# Binding a helical site on an ESAT-6-like protein

A binder for this ESAT-6-like protein from Thermomonospora must cover a long, mostly helical surface where greasy side chains lie among charged ones. The chemical problem is to shield the first kind from water without stranding the second.

Target: MTQSAVDRAAMAQAAQDIDASANVIKGLQTRLDGAKTALRANWEGNASMAFEQVFARFNEDFSRVLRALEGMHQSLVQTKITYDAKEEMSQQAVNKVQALLNGTT

Starting binder, a 77-residue miniprotein with three helices: SPWEEFLKLLAEMLKELKKALTKIRKVRAKSSSATKKFKEEFEEAEEFVDDLEKSVPPDFDENDDEFREFVKKLKKQ

Predicted complex (target, then binder):
């Protein structure tokens, strides 16, 4: 009902989407490494070695991307936890006011 | 062929990386300097990935001139 509640839902969705993307990329990275190994099993020489060097660089970039995605996921999750705590504190404040009004009896 | 499977997986991974970059760019809440540095590194990786995607032929073998050009392009990166 509040704008804060809408923002928390959007952040939760974004966190879920990022986590799903990271998991898909991790799975693809594993399969791609397996495919690279299969290629090199029957492939020798300078071209095969050059391919391995480039693939190693590519994996470094993927690892940096995955760390960034996991960090962003953790940041969104922590932001949601903070908002949930603030909403609980706000509700407690409202409850105190309502109790005061009702407790005049 | 194993090469065709590798190229297919590489293309799929590039697509997922681009989707992840787009999602990160859309996330604006509580931005930080770490987020900015991450976006800069991600853009550099995206440029490399785009160049790789353009240089990868859809179907070739290891003795093809297209394969040799692919390796040359990768070494330039």
């Amino acid at each position: 009902m509040t704008q804060s509640a809408v923002d928390r839902a959007a952040m939760a969705q974004a966190a879920q989407d990022i986590d799903a993307s990271a998991n898909v990329i991790k799975g693809l990275q594993t399969r791609l490494d397996g495919a690279k190994t299969a290629l090199r099993a029957n492939w020798e020489g300078n071209a095969s070695m050059a391919f391995e060097q480039v693939f190693a660089r590519f994996n470094e970039d993927f690892s940096r991307v995955l760390r960034a995605l996991e960090g962003m996921h953790q940041s969104l999750v922590q932001t949601k936890i903070t908002y949930d705590a603030k909403e609980e504190m706000s509700q407690q404040a409202v409850n105190k006011v309502q109790a005061l009004l009702n407790g005049t009896t | 062929s194993p090469w065709e499977e590798f190229l297919k997986l590489l293309a799929e991974m590039l697509k997922e990386l681009k989707k992840a970059l787009t999602k990160i760019r859309k996330v604006r809440a509580k931005s930080s300097s770490a987020t900015k540095k991450f976006k800069e590194e991600f853009e550099e990786a995206e440029e490399f990935v785009d160049d790789l995607e353009k240089s990868v032929p859809p179907d070739f073998d290891e003795n093809d001139d297209e394969f040799r050009e692919f390796v040359k392009k990768l070494k330039k990166q």

All structures and outcomes here come from computation, with no laboratory measurement behind them. Each round makes swaps in the binder and compares the variant with the best design so far.

## Helix 2 and its neighbors

Problem 1. Is F42I/F48A predicted to gain or lose affinity?

Solution. Neither, so both swaps are dropped. Neither helix 2 phenylalanine has a stable contact to lose. Binder A48 now meets target R64 and V65, and I42 grazes target M72, but other contacts disappear, including binder K23's hydrogen bond to target S21.

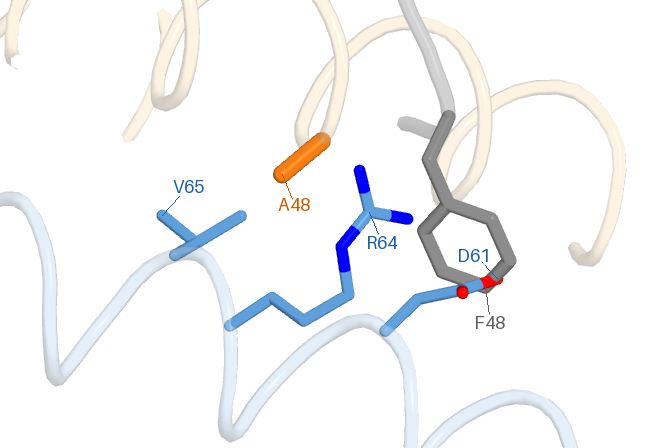
F48A near target D61, R64 and V65, with the old side chain gray, the new orange and the target blue. Each close-up shows one of several predicted models, with close polar atoms joined by dashes; the text counts only contacts that most of the models share.

Problem 2. With S33V alone, would predicted binding stay the same?

Solution. Yes, roughly, and serine stays. Valine reaches target T79 and Y83, which serine does not, but binder A20 leaves target L69. The gains and losses may cancel.

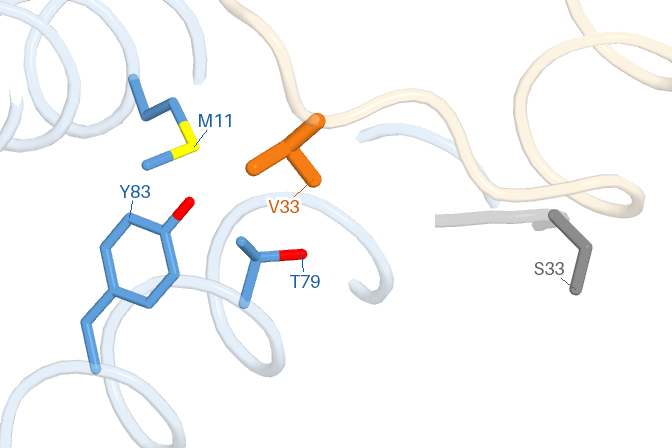
S33V beside target M11, T79 and Y83.

Problem 3. Is E5D/E41D predicted to be better, worse or tied?

Solution. Tied, and not kept. Both swaps shorten an acid while preserving its charge. Binder position 5 gives up a glancing contact with target R31, while position 41, previously free, touches target A68.

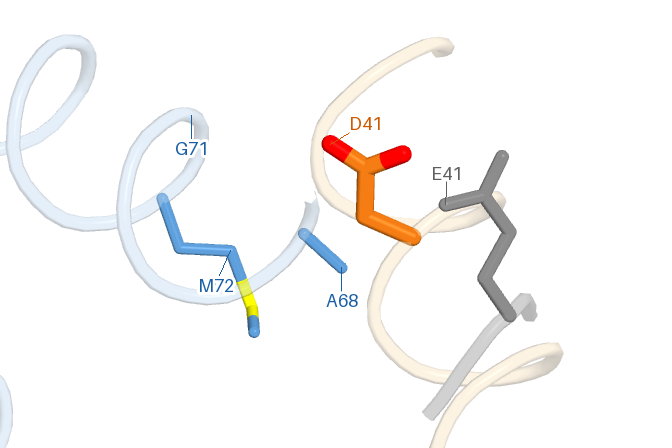
E41D near target A68, G71 and M72.

## The face of helix 1

Problem 4. Does L9W/E12R raise or lower predicted affinity?

Solution. It lowers it sharply and is discarded. Binder L9 lies against target R31 and L32, and E12 against target L28, but the variant cannot be placed reliably. Tryptophan may crowd the site, or arginine may repel target R31.

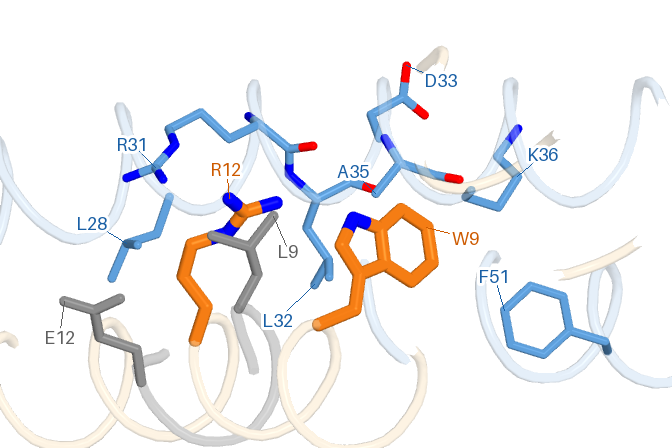
L9W/E12R overlaid on the earlier pose, near target L28, R31 and L32.

Problem 5. Would F6L/M13V/L17W leave predicted binding unchanged?

Solution. Yes, about unchanged, so it is set aside. Binder F6 spans target L32, A35, K36, L39, F51 and F55; leucine retains only L32 and F51. V13 keeps target L28 and F62 but loses Q29. W17 extends beyond target V65 to I25 and F62, perhaps compensating for the smaller side chains.

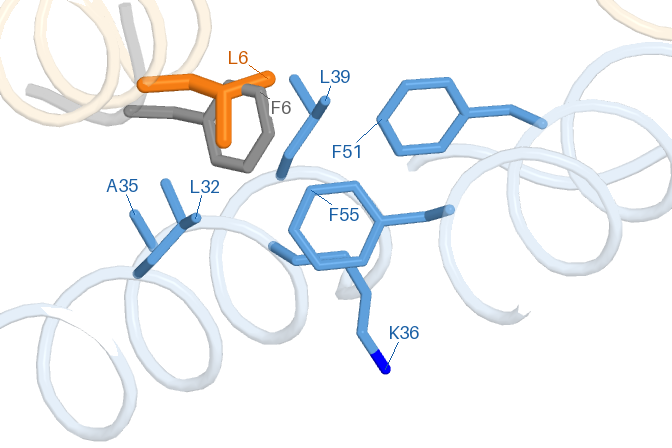
F6L among target L32, L39, F51 and F55.

Problem 6. How does E41D/L74E rank in the prediction: better, worse or tied?

Solution. Tied, and neither swap stays. Binder D41 picks up target M72. On helix 3, E74 touches target V54 as leucine does, suggesting that this contact may not need a fully hydrophobic residue.

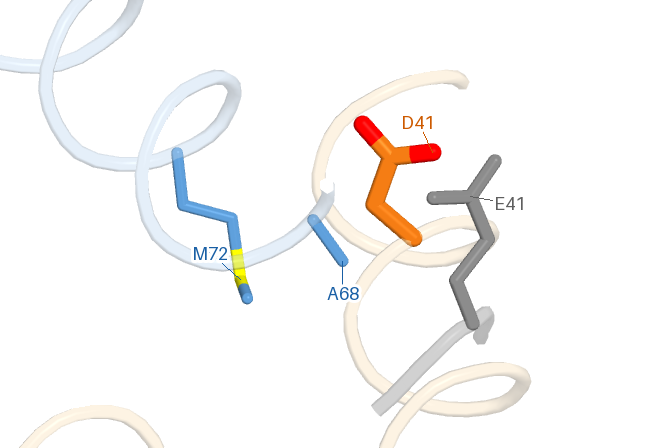
E41D beside target A68 and M72.

Problem 7. Should E16D/L17Y/E62T gain or lose modelled affinity?

Solution. It loses heavily and is dropped, with no trustworthy complex to inspect. Originally binder E16 rests on target V24 and L28, L17 meets target V65, and E62 makes no lasting contact. Since round 5 accommodates tryptophan at 17, bulk alone seems an unlikely cause. Tyrosine's hydroxyl or aspartate's shorter reach could be responsible.

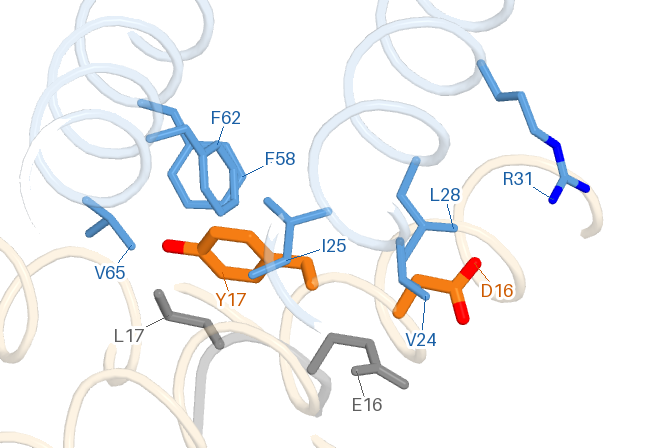
L17Y/E16D overlaid on the earlier pose, near target V24, L28, F62 and V65.

## The loops and adjoining helices

Problem 8. If A29G were the only difference, would computed binding hold steady?

Solution. No, it would increase, and G29 is carried forward. Neither residue at this loop position has a lasting target contact, yet the binder repositions. Its F38 gains target V65 and L69, while its L52 leaves target F58. Glycine's backbone freedom may let the helices settle differently.

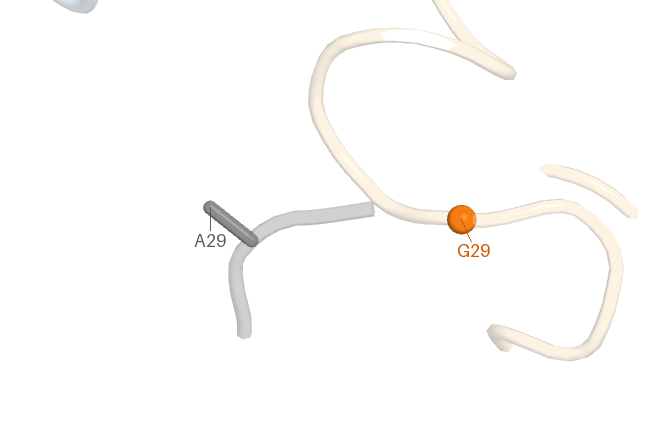
A29G, with no target residue near enough to draw.

Problem 9. Is the forecast for M13T/S55F better, worse or a tie?

Solution. Better, and both are kept. Binder M13 touches target I25, L28, Q29 and F62, whereas threonine retains only F62. In the loop, phenylalanine adds target A50 to serine's contact with F51, and binder P58 reaches target W43. Extra nonpolar burial plausibly helps, though neither swap is tested alone.

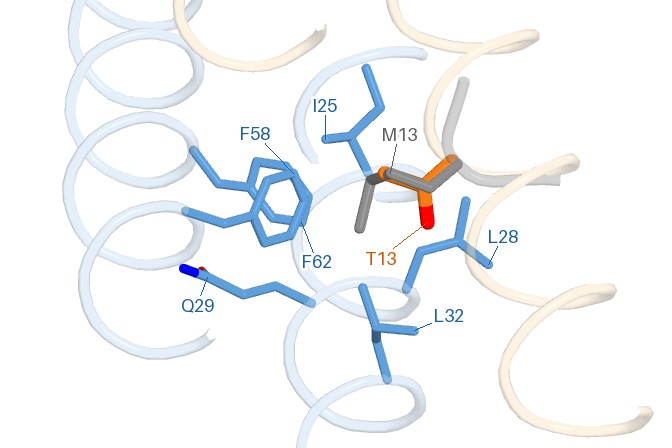
M13T among target I25, L28, Q29 and F62.

Problem 10. Does predicted affinity rise or fall with P2W/E12P?

Solution. It falls steeply, and both are rejected. Binder P2 touches target L39 and E12 touches target L28, but the variant finds no dependable placement. Proline lacks the backbone hydrogen a helix needs and may disrupt helix 1; tryptophan could also contribute.

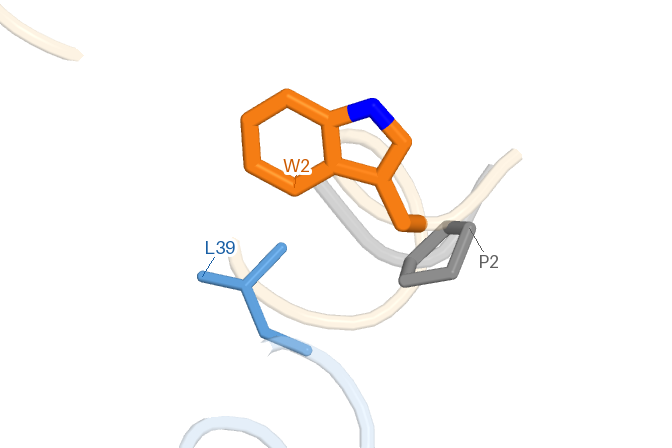
P2W overlaid on the earlier pose, beside target L39.

Problem 11. Would modelled binding be the same with A20R/F55L?

Solution. No, it would decrease greatly, so neither stays. Binder A20 sits against target L69, whereas arginine lies by target S21, V24 and I25, and binder L17 loses target F62 and V65. Leucine at 55 gives up target A50 and F51. A long, charged side chain may pry helix 1 away while the loop loses its grip.

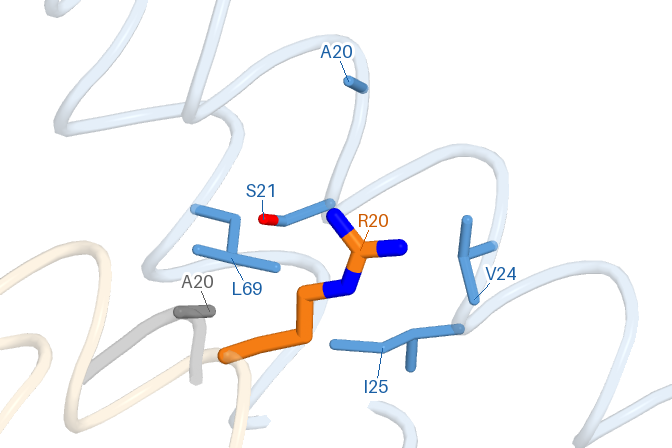
A20R among target S21, V24, I25 and L69.

Problem 12. Would you expect R28Q/L52E to be better, worse or tied?

Solution. It is predicted to be much worse and is dropped. Binder R28's hydrogen bond to target S75 disappears, as does L52's light contact with target F51. The binder moves, pulling its F38 off target V65 and L69. A charge at 52 may suit the aromatic neighborhood poorly, but either swap could be responsible.

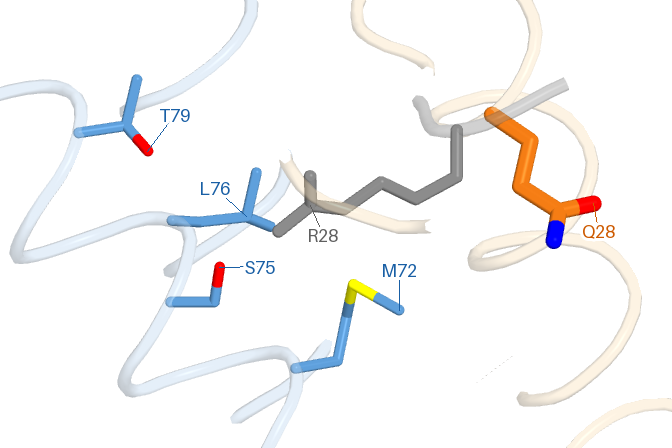
R28Q near target M72, S75, L76 and T79.

Problem 13. Is L7F/S33V/E44D expected to gain or lose affinity?

Solution. It gains in the prediction, and all three are kept. Binder positions 7 and 33 have no lasting target contact before or after. E44 forms a salt bridge with target R64 but sits near the like charge of target D61; aspartate only skims both. Reduced repulsion may help, as may binder F55's new contact with target A47.

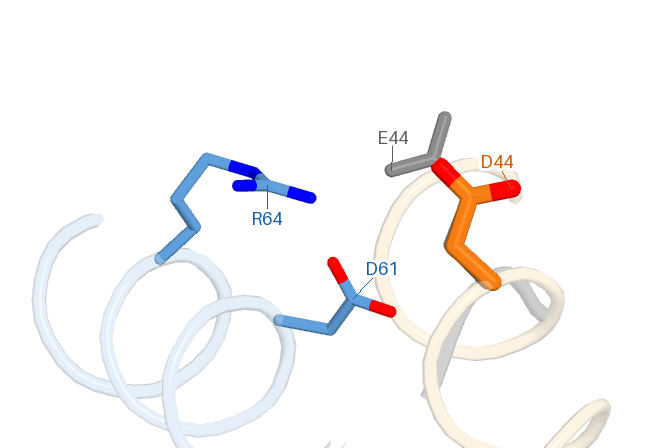
E44D beside target D61 and R64.

Problem 14. Would P2I/R28K leave computed binding where it is?

Solution. No, it would increase, and both are adopted. Binder I2 touches target L39, as proline does. K28 keeps arginine's contact with target M72 without the hydrogen bond to target S75, so that bond appears dispensable. These contacts do not explain the gain.

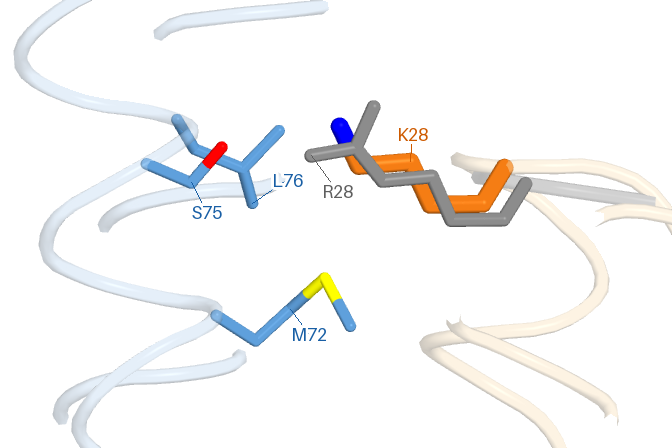
R28K near target M72, S75 and L76.

## The hydrophobic core and its rim

Problem 15. Which prediction fits F6V/E41D/R68K: better, worse or tied?

Solution. Worse by a wide margin, and none is kept. Valine only brushes target L32, A35 and F55, leaving much of binder F6's patch uncovered. D41 gains a salt bridge with target R64, and binder position 68 stays off the interface. Valine may be too small where leucine sufficed in round 5, though other swaps accompany both.

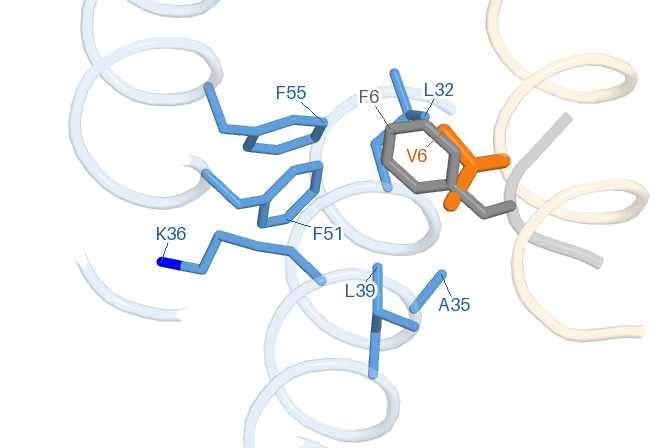
F6V among target L32, A35, L39, F51 and F55.

Problem 16. Does D59E add to predicted affinity or subtract from it?

Solution. It subtracts, and aspartate stays. Binder D59 hydrogen-bonds to the backbone of target N46 and A47. Glutamate loses those bonds, and binder F60 leaves target W43. With charge unchanged, the extra methylene probably spoils the geometry.

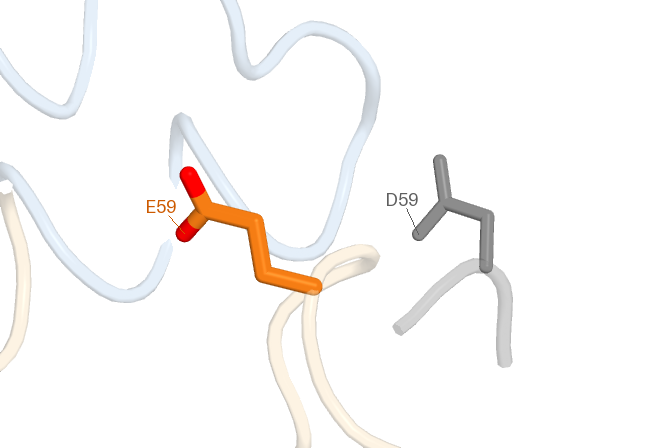
D59E, with no target residue close enough to show.

Problem 17. Would predicted binding remain the same with L10M/L17A/E41D?

Solution. No, it would decrease greatly, and the swaps are discarded. Binder M10 keeps leucine's partners, target L32 and F58. Alanine at 17 loses target F62 and scarcely reaches I25 and V65. The binder shifts, with D41 against target A68, G71 and M72. A cavity at 17 is a plausible cause, though not isolated.

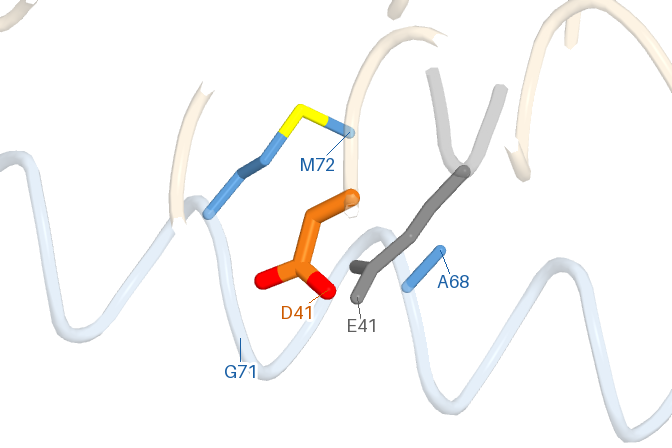
E41D near target A68, G71 and M72.

## What the target favors

The best design comes from round 14 and carries P2I/L7F/M13T/R28K/A29G/S33V/E44D/S55F. It is predicted to bind far better than the start, with a confidently modelled interface.

Final binder: SIWEEFFKLLAETLKELKKALTKIRKVKGKSSVATKKFKEEFEDAEEFVDDLEKFVPPDFDENDDEFREFVKKLKKQ

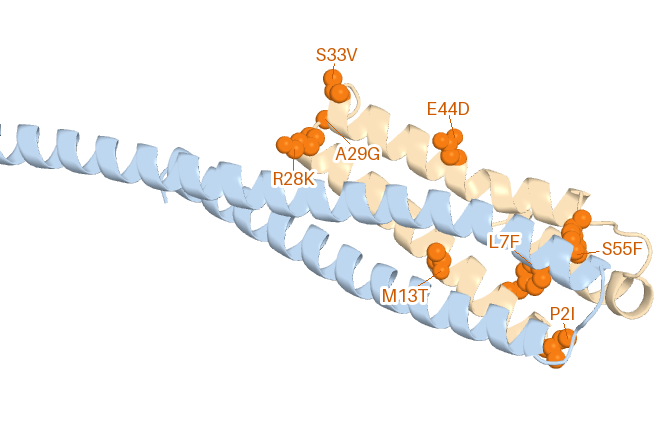
The final complex, with the target pale blue, the binder pale orange and changed side chains as orange spheres.

The predictions favor a hydrophobic stripe along helix 1. Binder W3, F6, L9 and L10 cover the patch around target L32, L39, F51 and F58, while a sizable nonpolar residue at 17 meets target I25, F62 and V65. Small residues fit at binder 13 and 20. On helix 2, F38 covers target V65 and L69, and F48 covers target V54, F55 and F58.

In the binder's loops, the models favor glycine at 29 and aspartate at 59, the two preferences isolated by single swaps. An aromatic ring at 55 appears to suit target W43, A47, A50 and F51. Binder E47 and D51 pair with target R57.

The predictions disfavor lengthening binder D59. Less certainly, because the swaps come in groups, they argue against very small residues at 6 or 17, proline within helix 1, arginine at 12 or 20, and an acid at 52.